# Mutating an antibody Fv against a bacterial STAS domain-containing protein

The starting design is an antibody Fv set against a bacterial STAS domain-containing protein, whose sequence here may cover only one domain.

Target: MRAAMPEYYEIKIMGHLDLHWSDWFAGMKLTHLEGDETLLAGTLPDQAALHSLLERIRDLNLTLILVNCGSPSTQDADKNNKE

Starting design: VH: DVQLQESGPSLVKPSQTLSLTCSVTGDSISKNFWSWIRKFPGNRLEYMGYVNPFGRAYYNPSLKSRISITRDTSKNQYYLDLNSVTTEDTATYYCANDLFEYWGQGTLVTVSA VL: DIVLTQSPATLSVTPGNSVSLSCRASQSVGRFLHWYQQKSHESPRLLIKFANQRFSGIPSRFSGSGSGTDFTLSINSVETEDFGMYFCQQLNSLPYTFGGGTKLEIK

Here is the predicted structure of the unmutated complex.
Amino acid sequence: MRAAMPEYYEIKIMGHLDLHWSDWFAGMKLTHLEGDETLLAGTLPDQAALHSLLERIRDLNLTLILVNCGSPSTQDADKNNKE
Amino acid sequence: DVQLQESGPSLVKPSQTLSLTCSVTGDSISKNFWSWIRKFPGNRLEYMGYVNPFGRAYYNPSLKSRISITRDTSKNQYYLDLNSVTTEDTATYYCANDLFEYWGQGTLVTVSA
Amino acid sequence: DIVLTQSPATLSVTPGNSVSLSCRASQSVGRFLHWYQQKSHESPRLLIKFANQRFSGIPSRFSGSGSGTDFTLSINSVETEDFGMYFCQQLNSLPYTFGGGTKLEIK
């Protein structure tokens, strides 16, 4: 059975988790935000991958703040425009 | 580099509490996960649990409510308490960091009358 | 709990030859599998993390491969200091679990 299409996710957790943990979180990019939060951002292939990542956050006793789903930006890698 | 060292008694009587300390140098324990693992006679390794950067702990269900893992960030130490021990708790106890990259040298604890 | 089965239990090898050690998981662990070496009276030494990433300072003759349920540690041209116990560990699901080990000994 085919999985759903890949989607871009942004997941916030409370606290500044050490950035070397990227491999532990499916290779998502970790960024420390103001307000003592960590953003995990990247593309996940399907819902099973998302739920596995959320289970890991739970297993590590980390506080989940939010999960946002969005399509990758069409302003992608060319010229960017973001900060 | 990060170094970990276990300390505590090498002999504990049945029904008592086994208490161990892991002293960490080269890194702050407030930022990472810190684990306890034990190795039984016969080379079987068992993951016991961790304490996370926020002081929350996980305990292997096989240890039921006998285990407690705590920390003191001002001393850069974390602790294992295992209650109501039996001879089956005889093992070498190790502390280790979050990705299991660094381990203490291990301390043998014998539970014997 | 996820069971890790290591084979063979003992592997005798002449220095200079290459060997492969197997670790099989009772269910998929993705790439969340580490390999360790442990010599007598020493603590475990991390060799390979996340199935195939050699840890800092580990000689290039060590390599790991596999994903899911079947994993291999390869040692190319075994040296005398390589003899000892080798363990795999899964980190996919709590409680984390270890294999029973493979003893690598001189032939």
């Amino acid at each position: 059975m085919r999985a759903a299409m890949p989607e871009y996710y942004e997941i916030k957790i409370m606290g500044h988790l050490d950035l070397h943990w990227s491999d532990w979180f499916a290779g998502m990019k970790l960024t420390h935000l103001e307000g003592d939060e960590t953003l995990l951002a990247g593309t996940l292939p399907d819902q099973a991958a998302l739920h596995s990542l959320l289970e890991r956050i739970r297993d590590l006793n980390l506080t989940l703040i939010l999960v946002n789903c969005g399509s990758p930006s069409t302003q992608d890698a060319d010229k960017n425009n973001k900060e | 580099d990060v170094q970990l060292q276990e300390s505590g008694p090498s002999l504990v009587k049945p029904s008592q509490t086994l208490s161990l300390t892991c002293s960490v140098t080269g890194d702050s324990i407030s930022k990472n996960f810190w684990s306890w693992i034990r190795k039984f006679p016969g080379n079987r390794l068992e993951y016991m649990g961790y304490v996370n950067p926020f002081g929350r702990a996980y305990y292997n269900p096989s240890l039921k409510s006998r285990i407690s893992i705590t920390r003191d960030t001002s001393k850069n130490q974390y602790y294992l308490d295992l209650n109501s021990v039996t001879t089956e708790d005889t093992a070498t106890y190790y502390c280790a960091n979050d990705l299991f990259e660094y381990w203490g040298q291990g301390t043998l604890v014998t539970v014997s009358a | 709990d996820i069971v890790l089965t290591q084979s063979p239990a003992t592997l005798s090898v002449t220095p200079g030859n290459s060997v492969s050690l197997s670790c099989r998981a009772s269910q998929s662990v993705g790439r969340f599998l580490h390999w360790y070496q442990q010599k007598s009276h020493e603590s475990p030494r991390l060799l390979i993390k996340f199935a195939n990433q050699r840890f800092s300072g580990i000689p290039s003759r060590f390599s790991g491969s596999g994903s899911g349920t079947d994993f291999t540690l390869s040692i190319n041209s075994v040296e005398t200091e390589d003899f000892g116990m080798y363990f795999c560990q899964q980190l996919n699901s709590l409680p984390y679990t270890f294999g029973g080990g493979t003893k690598l000994e001189i032939k």

All structures are computed, so every effect on binding is a prediction rather than a measurement. Heavy and light chain residues carry the prefixes H: and L:, target residues have none, and numbering runs sequentially along each chain.

The Fv covers two target patches. Around the helical H20, W21, D23 and W24, H:D98 supplies hydrogen bonds, while H:L99, L:F32, L:F50, L:L91 and L:Y96 surround W24. Along D59 to T63, the heavy chain's second binding loop (CDR-H2) hydrogen-bonds to the target backbone through H:Y50, H:N52 and H:R56. H:F33 bridges the patches.

## Step 1: H:F33L and H:R56K

H:F33 lies against W21 and L60, and H:R56 hydrogen-bonds to T63 and the N61 backbone. With both mutations, the modelled interface improves, and this variant becomes the parent sequence.

H:L33 keeps only W21, and H:K56 touches N61 without the hydrogen bonds. H:P53 now reaches W21, H:F54 reaches L17, and H:D98 shifts from W21 to W24. The smaller leucine may let neighboring loops settle closer, though neither mutation is tested alone.

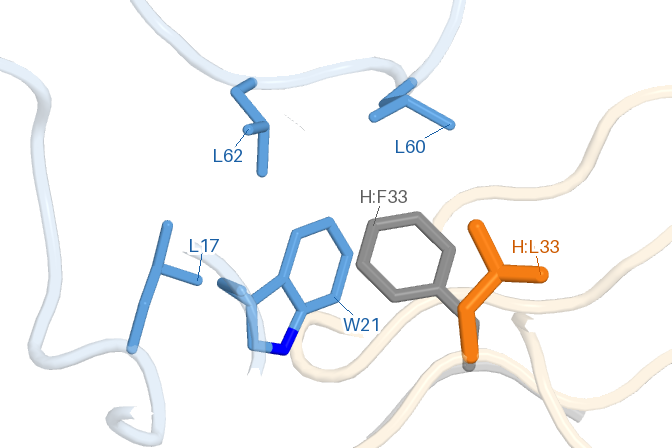
H:F33L near L17, W21, L60 and L62, with the old side chain gray, the new one orange and target residues blue. Here and below, any dashes link polar atoms that lie close in one sampled model; the discussion ignores those that don't recur across predictions.

## Step 2: H:L33V, H:P53L and H:D98G

H:L33 and H:P53 both touch W21, while H:D98 hydrogen-bonds to H20 and W24. The variant is strongly disfavored by the calculation and is dropped.

The Fv sits differently, with H:V33 on W24, H:L53 grazing D23 and R56, and H:G98 hardly reaching W24. Changing these contacts with the helix together may remove what holds it in register.

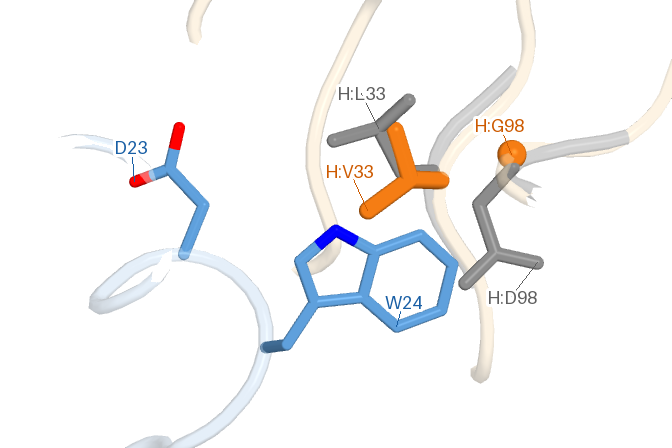
H:D98G and H:L33V near D23 and W24, with the parent overlaid on the variant's pose.

## Step 3: H:Y50T, H:A57L and L:F50I

H:Y50 hydrogen-bonds to the backbone of D59, L60 and N61, the H:A57 backbone bonds to N61, and L:F50 touches D23. Predicted binding is much weaker, so the parent sequence stays.

The variant cannot be placed reliably, leaving no contacts to interpret. Threonine is probably too short to replace the tyrosine's bonds, but the other mutations may contribute.

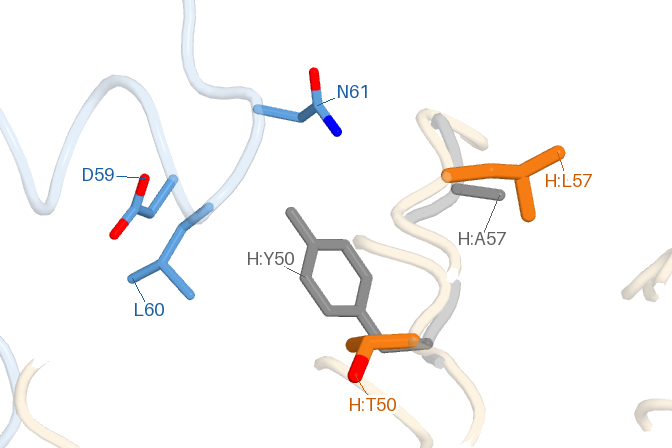
H:Y50T and H:A57L laid onto the parent's pose beside D59, L60 and N61.

## Step 4: H:K31R, H:F54Q and H:D98G

The H:K31 backbone bonds to W21, H:F54 rests on G15, L17 and L62, and H:D98 bonds to H20 and W24. This combination is predicted to boost binding, and all three mutations enter the parent sequence.

H:R31 pairs backbone to backbone with D18, and H:Q54 bonds to the M14 backbone. H:G98 only skims the tryptophans, while H:N32 gains hydrogen bonds to D18 and W21. Removing the aspartate may let the first heavy chain loop (CDR-H1) engage more fully, although credit belongs to the set. The gains apparently outweigh bringing H:D27 near the like-charged D18.

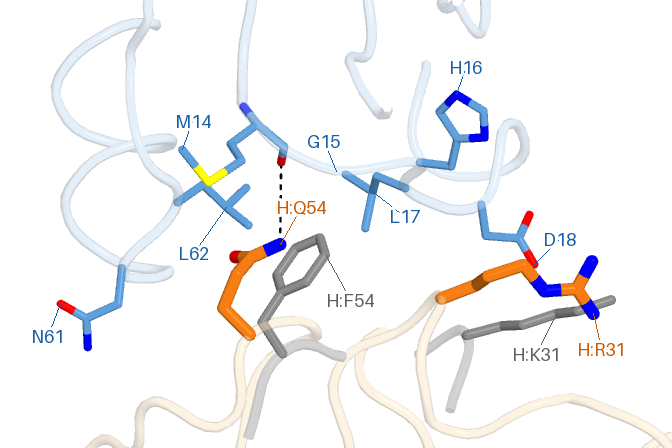
H:F54Q and H:K31R with M14 to D18, N61 and L62.

## Step 5: H:L33V, H:P53L and H:K56R

In the new parent sequence, H:L33 contacts W21 and L60, H:P53 contacts L62, and H:K56 contacts N61. Predicted binding is essentially unchanged, and the mutations are not kept.

H:V33 retains W21, H:L53 reaches G15 and L17, and H:R56 restores the bonds to N61 and T63. The first two mutations also appear in step 2, so their effect seems to depend on the surrounding sequence.

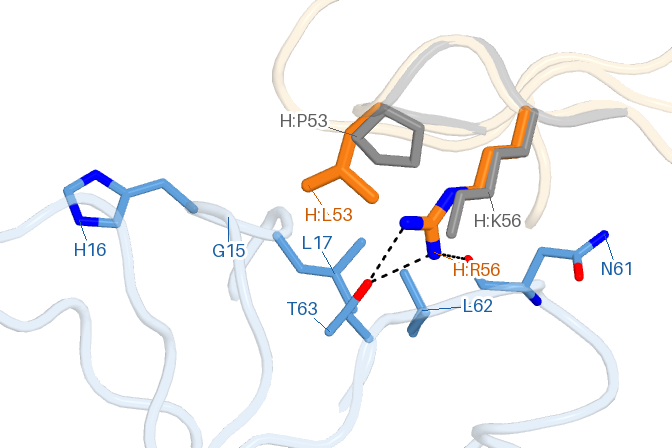
H:P53L and H:K56R with G15 to L17 and N61 to T63.

## Step 6: H:P53L and H:K56R

H:P53, against L62, and H:K56, against N61, now change while H:L33 stays. The calculation has no real preference, and the parent sequence stands.

Both new side chains make the same contacts as in step 5, which suggests that leucine and valine serve equally at H:33 in this background. The contacts do not explain why the added hydrogen bonds bring no gain.

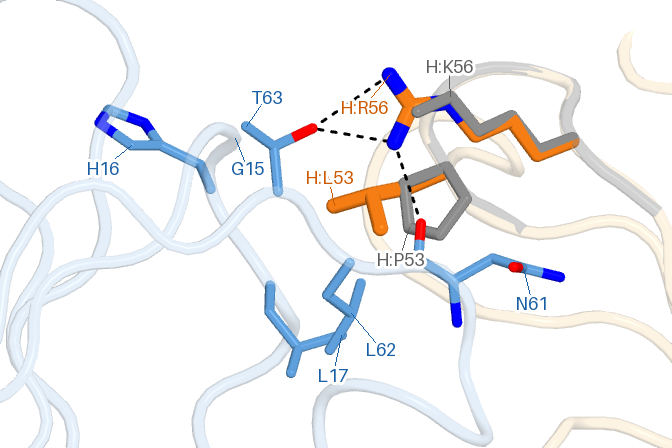
H:P53L and H:K56R beside G15, H16, L17, N61, L62 and T63.

## Step 7: H:G98H and L:Y96Q

H:G98 has only marginal contact with W21 and W24, whereas L:Y96 lies against W24. The modelled interface deteriorates, and the pair is discarded.

H:H98 meets W21, but L:Q96 largely loses W24. A hydrogen bond to R56 passes from the L:L91 backbone to L:N92. Losing an aromatic wall beside W24 plausibly costs more than the histidine adds.

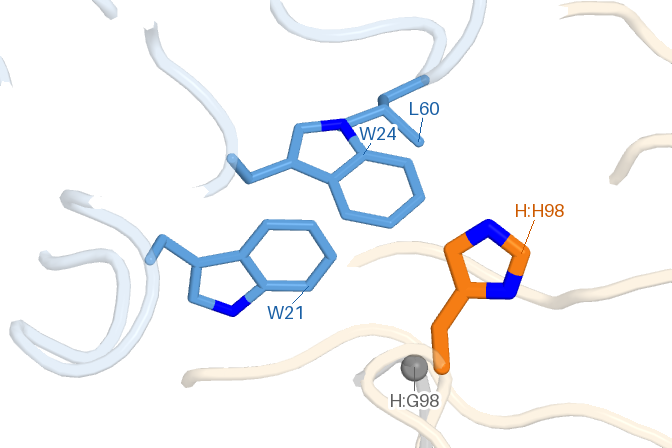
H:G98H with W21, W24 and L60.

## Step 8: H:P53L and L:N92Y

H:P53 touches L62, and L:N92 sits at the fringe of R56 and D59. The variant is far inferior by the score and is set aside.

The Fv adopts another pose, with L:Y92 bonding to the H16 backbone and H:L53 brushing D23 and A26. Since H:P53L is tolerated alongside H:K56R, the bulky tyrosine is the likelier cause.

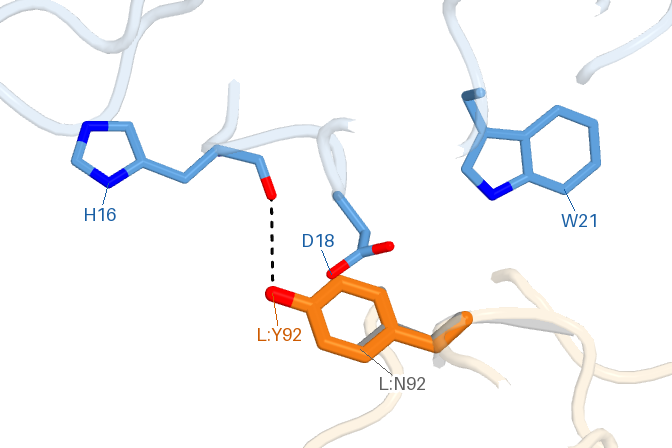
L:N92Y near H16, D18 and W21, with the parent overlaid on the variant's pose.

## Step 9: H:L33W, H:Y50I and L:F50Q

H:L33 spans W21 and L60, H:Y50 bonds along D59 to N61, and L:F50 covers D23 and W24. These mutations are predicted to diminish binding greatly and are not retained.

No dependable arrangement emerges. Isoleucine has no hydroxyl to replace the tyrosine's, and tryptophan may crowd the space between the patches. As in step 3, H:Y50 and L:F50 change together, so their roles cannot be separated.

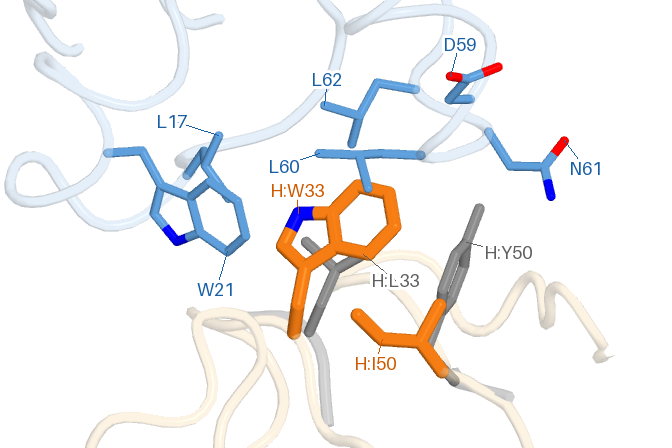
H:L33W and H:Y50I laid onto the parent's pose with L17, W21 and D59 to L62.

## Step 10: H:N52R, H:G98R and L:F32Y

H:N52 bonds to the L60 and N61 backbone, H:G98 skims the tryptophans, and L:F32 leans on R56. The calculation heavily disfavors the variant, leaving the parent sequence in place.

The Fv's position becomes uncertain. A long, charged arginine probably cannot reproduce the asparagine's close backbone bonds, and another may fit poorly beside W21 and W24.

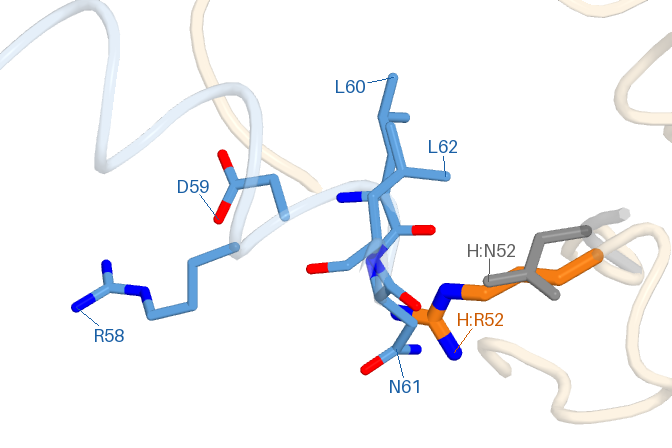
H:N52R laid onto the parent's pose beside R58 to L62.

## Step 11: H:N32I and L:R31K

H:N32 hydrogen-bonds to D18 and W21, and L:R31 to the D23 backbone. Predicted binding is weaker, and neither mutation is kept.

In an altered pose, H:I32 lies on W24 and L:K31 has no stable contact. Isoleucine's side chain cannot hydrogen-bond, and lysine has less reach than arginine, so the pair may release polar anchors that orient the Fv.

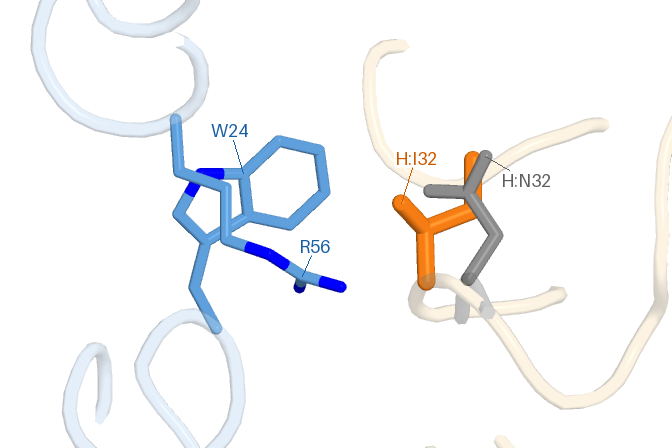
H:N32I near W24 and R56, with the parent overlaid on the variant's pose.

## Step 12: H:R31F, H:G98D and L:F32M

H:R31 pairs with the D18 backbone, H:G98 lies just within reach of W21 and W24, and L:F32 contacts R56. The modelled interface deteriorates sharply, and the variant is dropped.

The Fv reorients: H:F31 has no lasting contact, H:D98 meets W24, and L:M32 moves to W21 and L60. Aspartate at H:98 is compatible with the starting pose, so it may not explain the shift alone.

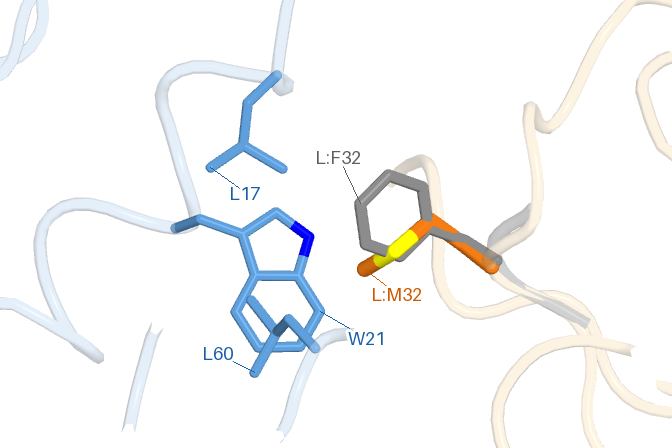
L:F32M near L17, W21 and L60, with the parent overlaid on the variant's pose.

## Step 13: H:N32V and H:L99V

H:N32 bonds to D18 and W21, while H:L99 nestles among H20, W21 and W24. The result is inferior by the score, so the parent sequence holds.

The pose changes, and both valines contact W24. The resemblance to step 11 suggests that the asparagine's bonds help set the orientation, though shortening H:L99 may also matter.

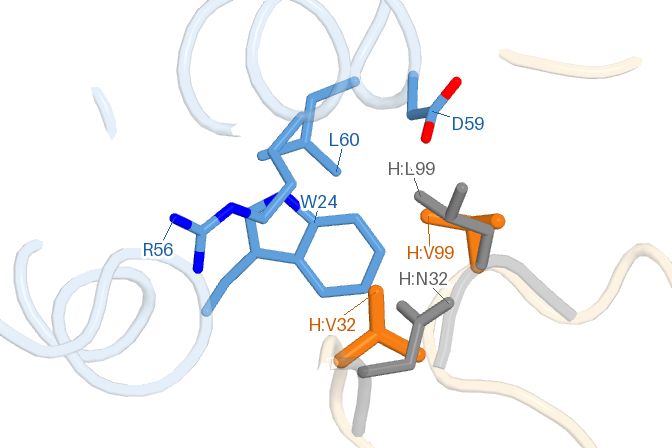
H:L99V and H:N32V near W24, R56, D59 and L60, with the parent overlaid on the variant's pose.

## Step 14: L:F32D and L:L91Y

L:F32 rests against R56, and L:L91 touches W24 while its backbone bonds to R56. The modelled interface is about as good as before, and the pair is not adopted.

L:D32 forms a salt bridge with R56, L:Y91 preserves the leucine's contacts, and H:F100 closes on W24. The salt bridge may only repay the lost aromatic contact and the cost of stripping water from the charges.

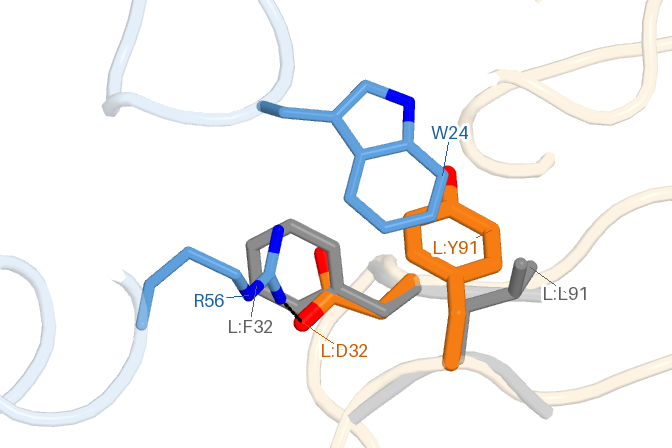
L:L91Y and L:F32D with W24 and R56.

## Step 15: H:R31N and H:F100G

H:R31 holds D18 through its backbone, and H:F100 makes only glancing contact with W24. Predicted binding is far weaker, and the parent sequence is retained.

No trustworthy placement is found, and the old contacts do little to explain that. H:F100 may support the third heavy chain loop or the pairing of the chains, which glycine would do poorly.

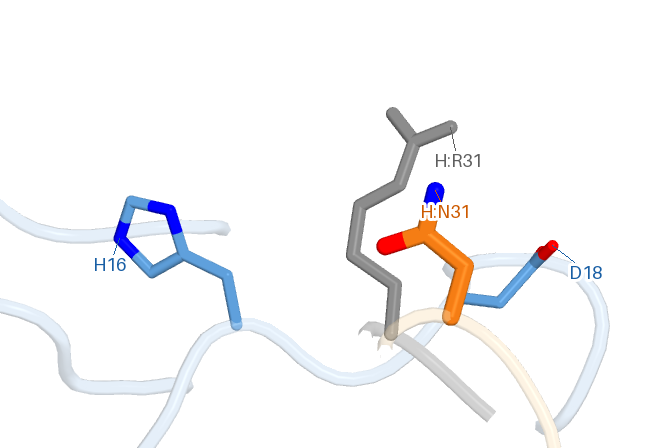
H:R31N laid onto the parent's pose beside H16 and D18.

## Step 16: H:N32Y, H:G98M and L:F32W

H:N32 bonds to D18 and W21, H:G98 grazes both tryptophans, and L:F32 touches R56. The set is strongly disfavored by the calculation and is not carried forward.

H:Y32 lies against D18 without those bonds, and H:R31 loses its backbone pairing. H:M98 contacts W21 and W24, while L:W32 contacts W24 and R56. Extra nonpolar contact apparently cannot replace the CDR-H1 hydrogen bonds.

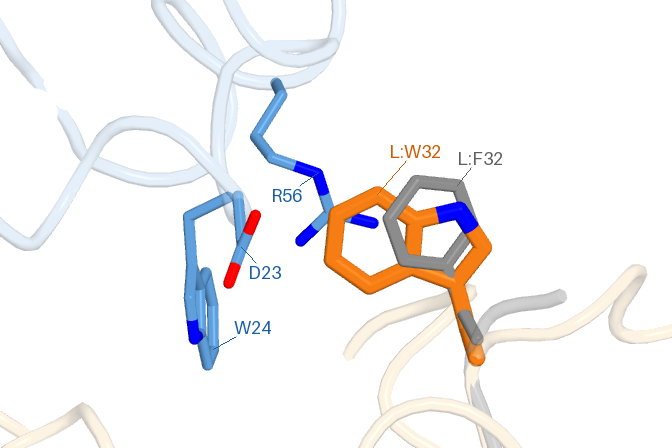
L:F32W with D23, W24 and R56.

## The resulting design: H:K31R, H:F33L, H:F54Q, H:R56K and H:D98G

The best design comes from step 4 and includes the step 1 mutations. It is far superior to the start by the score, and its interface is modelled with confidence.

Final design: VH: DVQLQESGPSLVKPSQTLSLTCSVTGDSISRNLWSWIRKFPGNRLEYMGYVNPQGKAYYNPSLKSRISITRDTSKNQYYLDLNSVTTEDTATYYCANGLFEYWGQGTLVTVSA VL: DIVLTQSPATLSVTPGNSVSLSCRASQSVGRFLHWYQQKSHESPRLLIKFANQRFSGIPSRFSGSGSGTDFTLSINSVETEDFGMYFCQQLNSLPYTFGGGTKLEIK

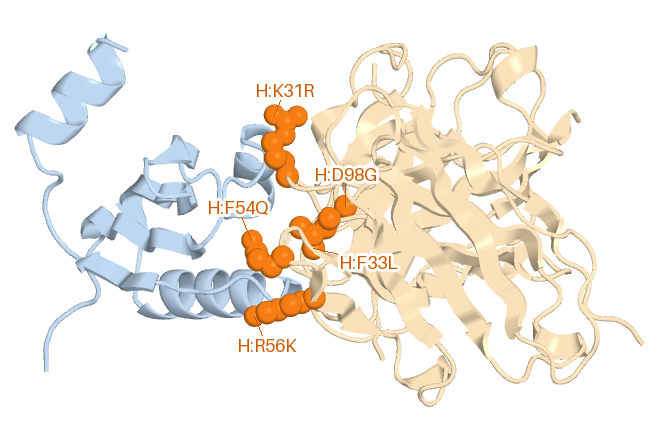
The whole final complex, with the target pale blue, the binder pale orange and side chains that differ from the start as orange spheres.

## What this target wants from a binder

The predictions favor a nonpolar cradle for W21 and W24, flanked by hydrogen bonds. The cradle uses a modest aliphatic residue at H:33, leucine at H:99, aromatics at L:50 and L:96, and leucine or tyrosine at L:91. On one flank, H:N32 and the H:R31 backbone hold D18. On the other, H:Y50 and H:N52 bond to the backbone from D59 to N61, while H:Q54 reaches that of M14. R56 accepts phenylalanine at L:32, or aspartate when paired with L:L91Y.

The calculations disfavor variants that put hydrophobic or aromatic residues at H:32, replace H:Y50 or H:N52, strip aromatics from around W24, enlarge L:N92, or add a side chain back at H:G98. These lessons all come from combined mutations, so each is an inference. Together they favor preserving the polar anchors and the pose over adding bulk.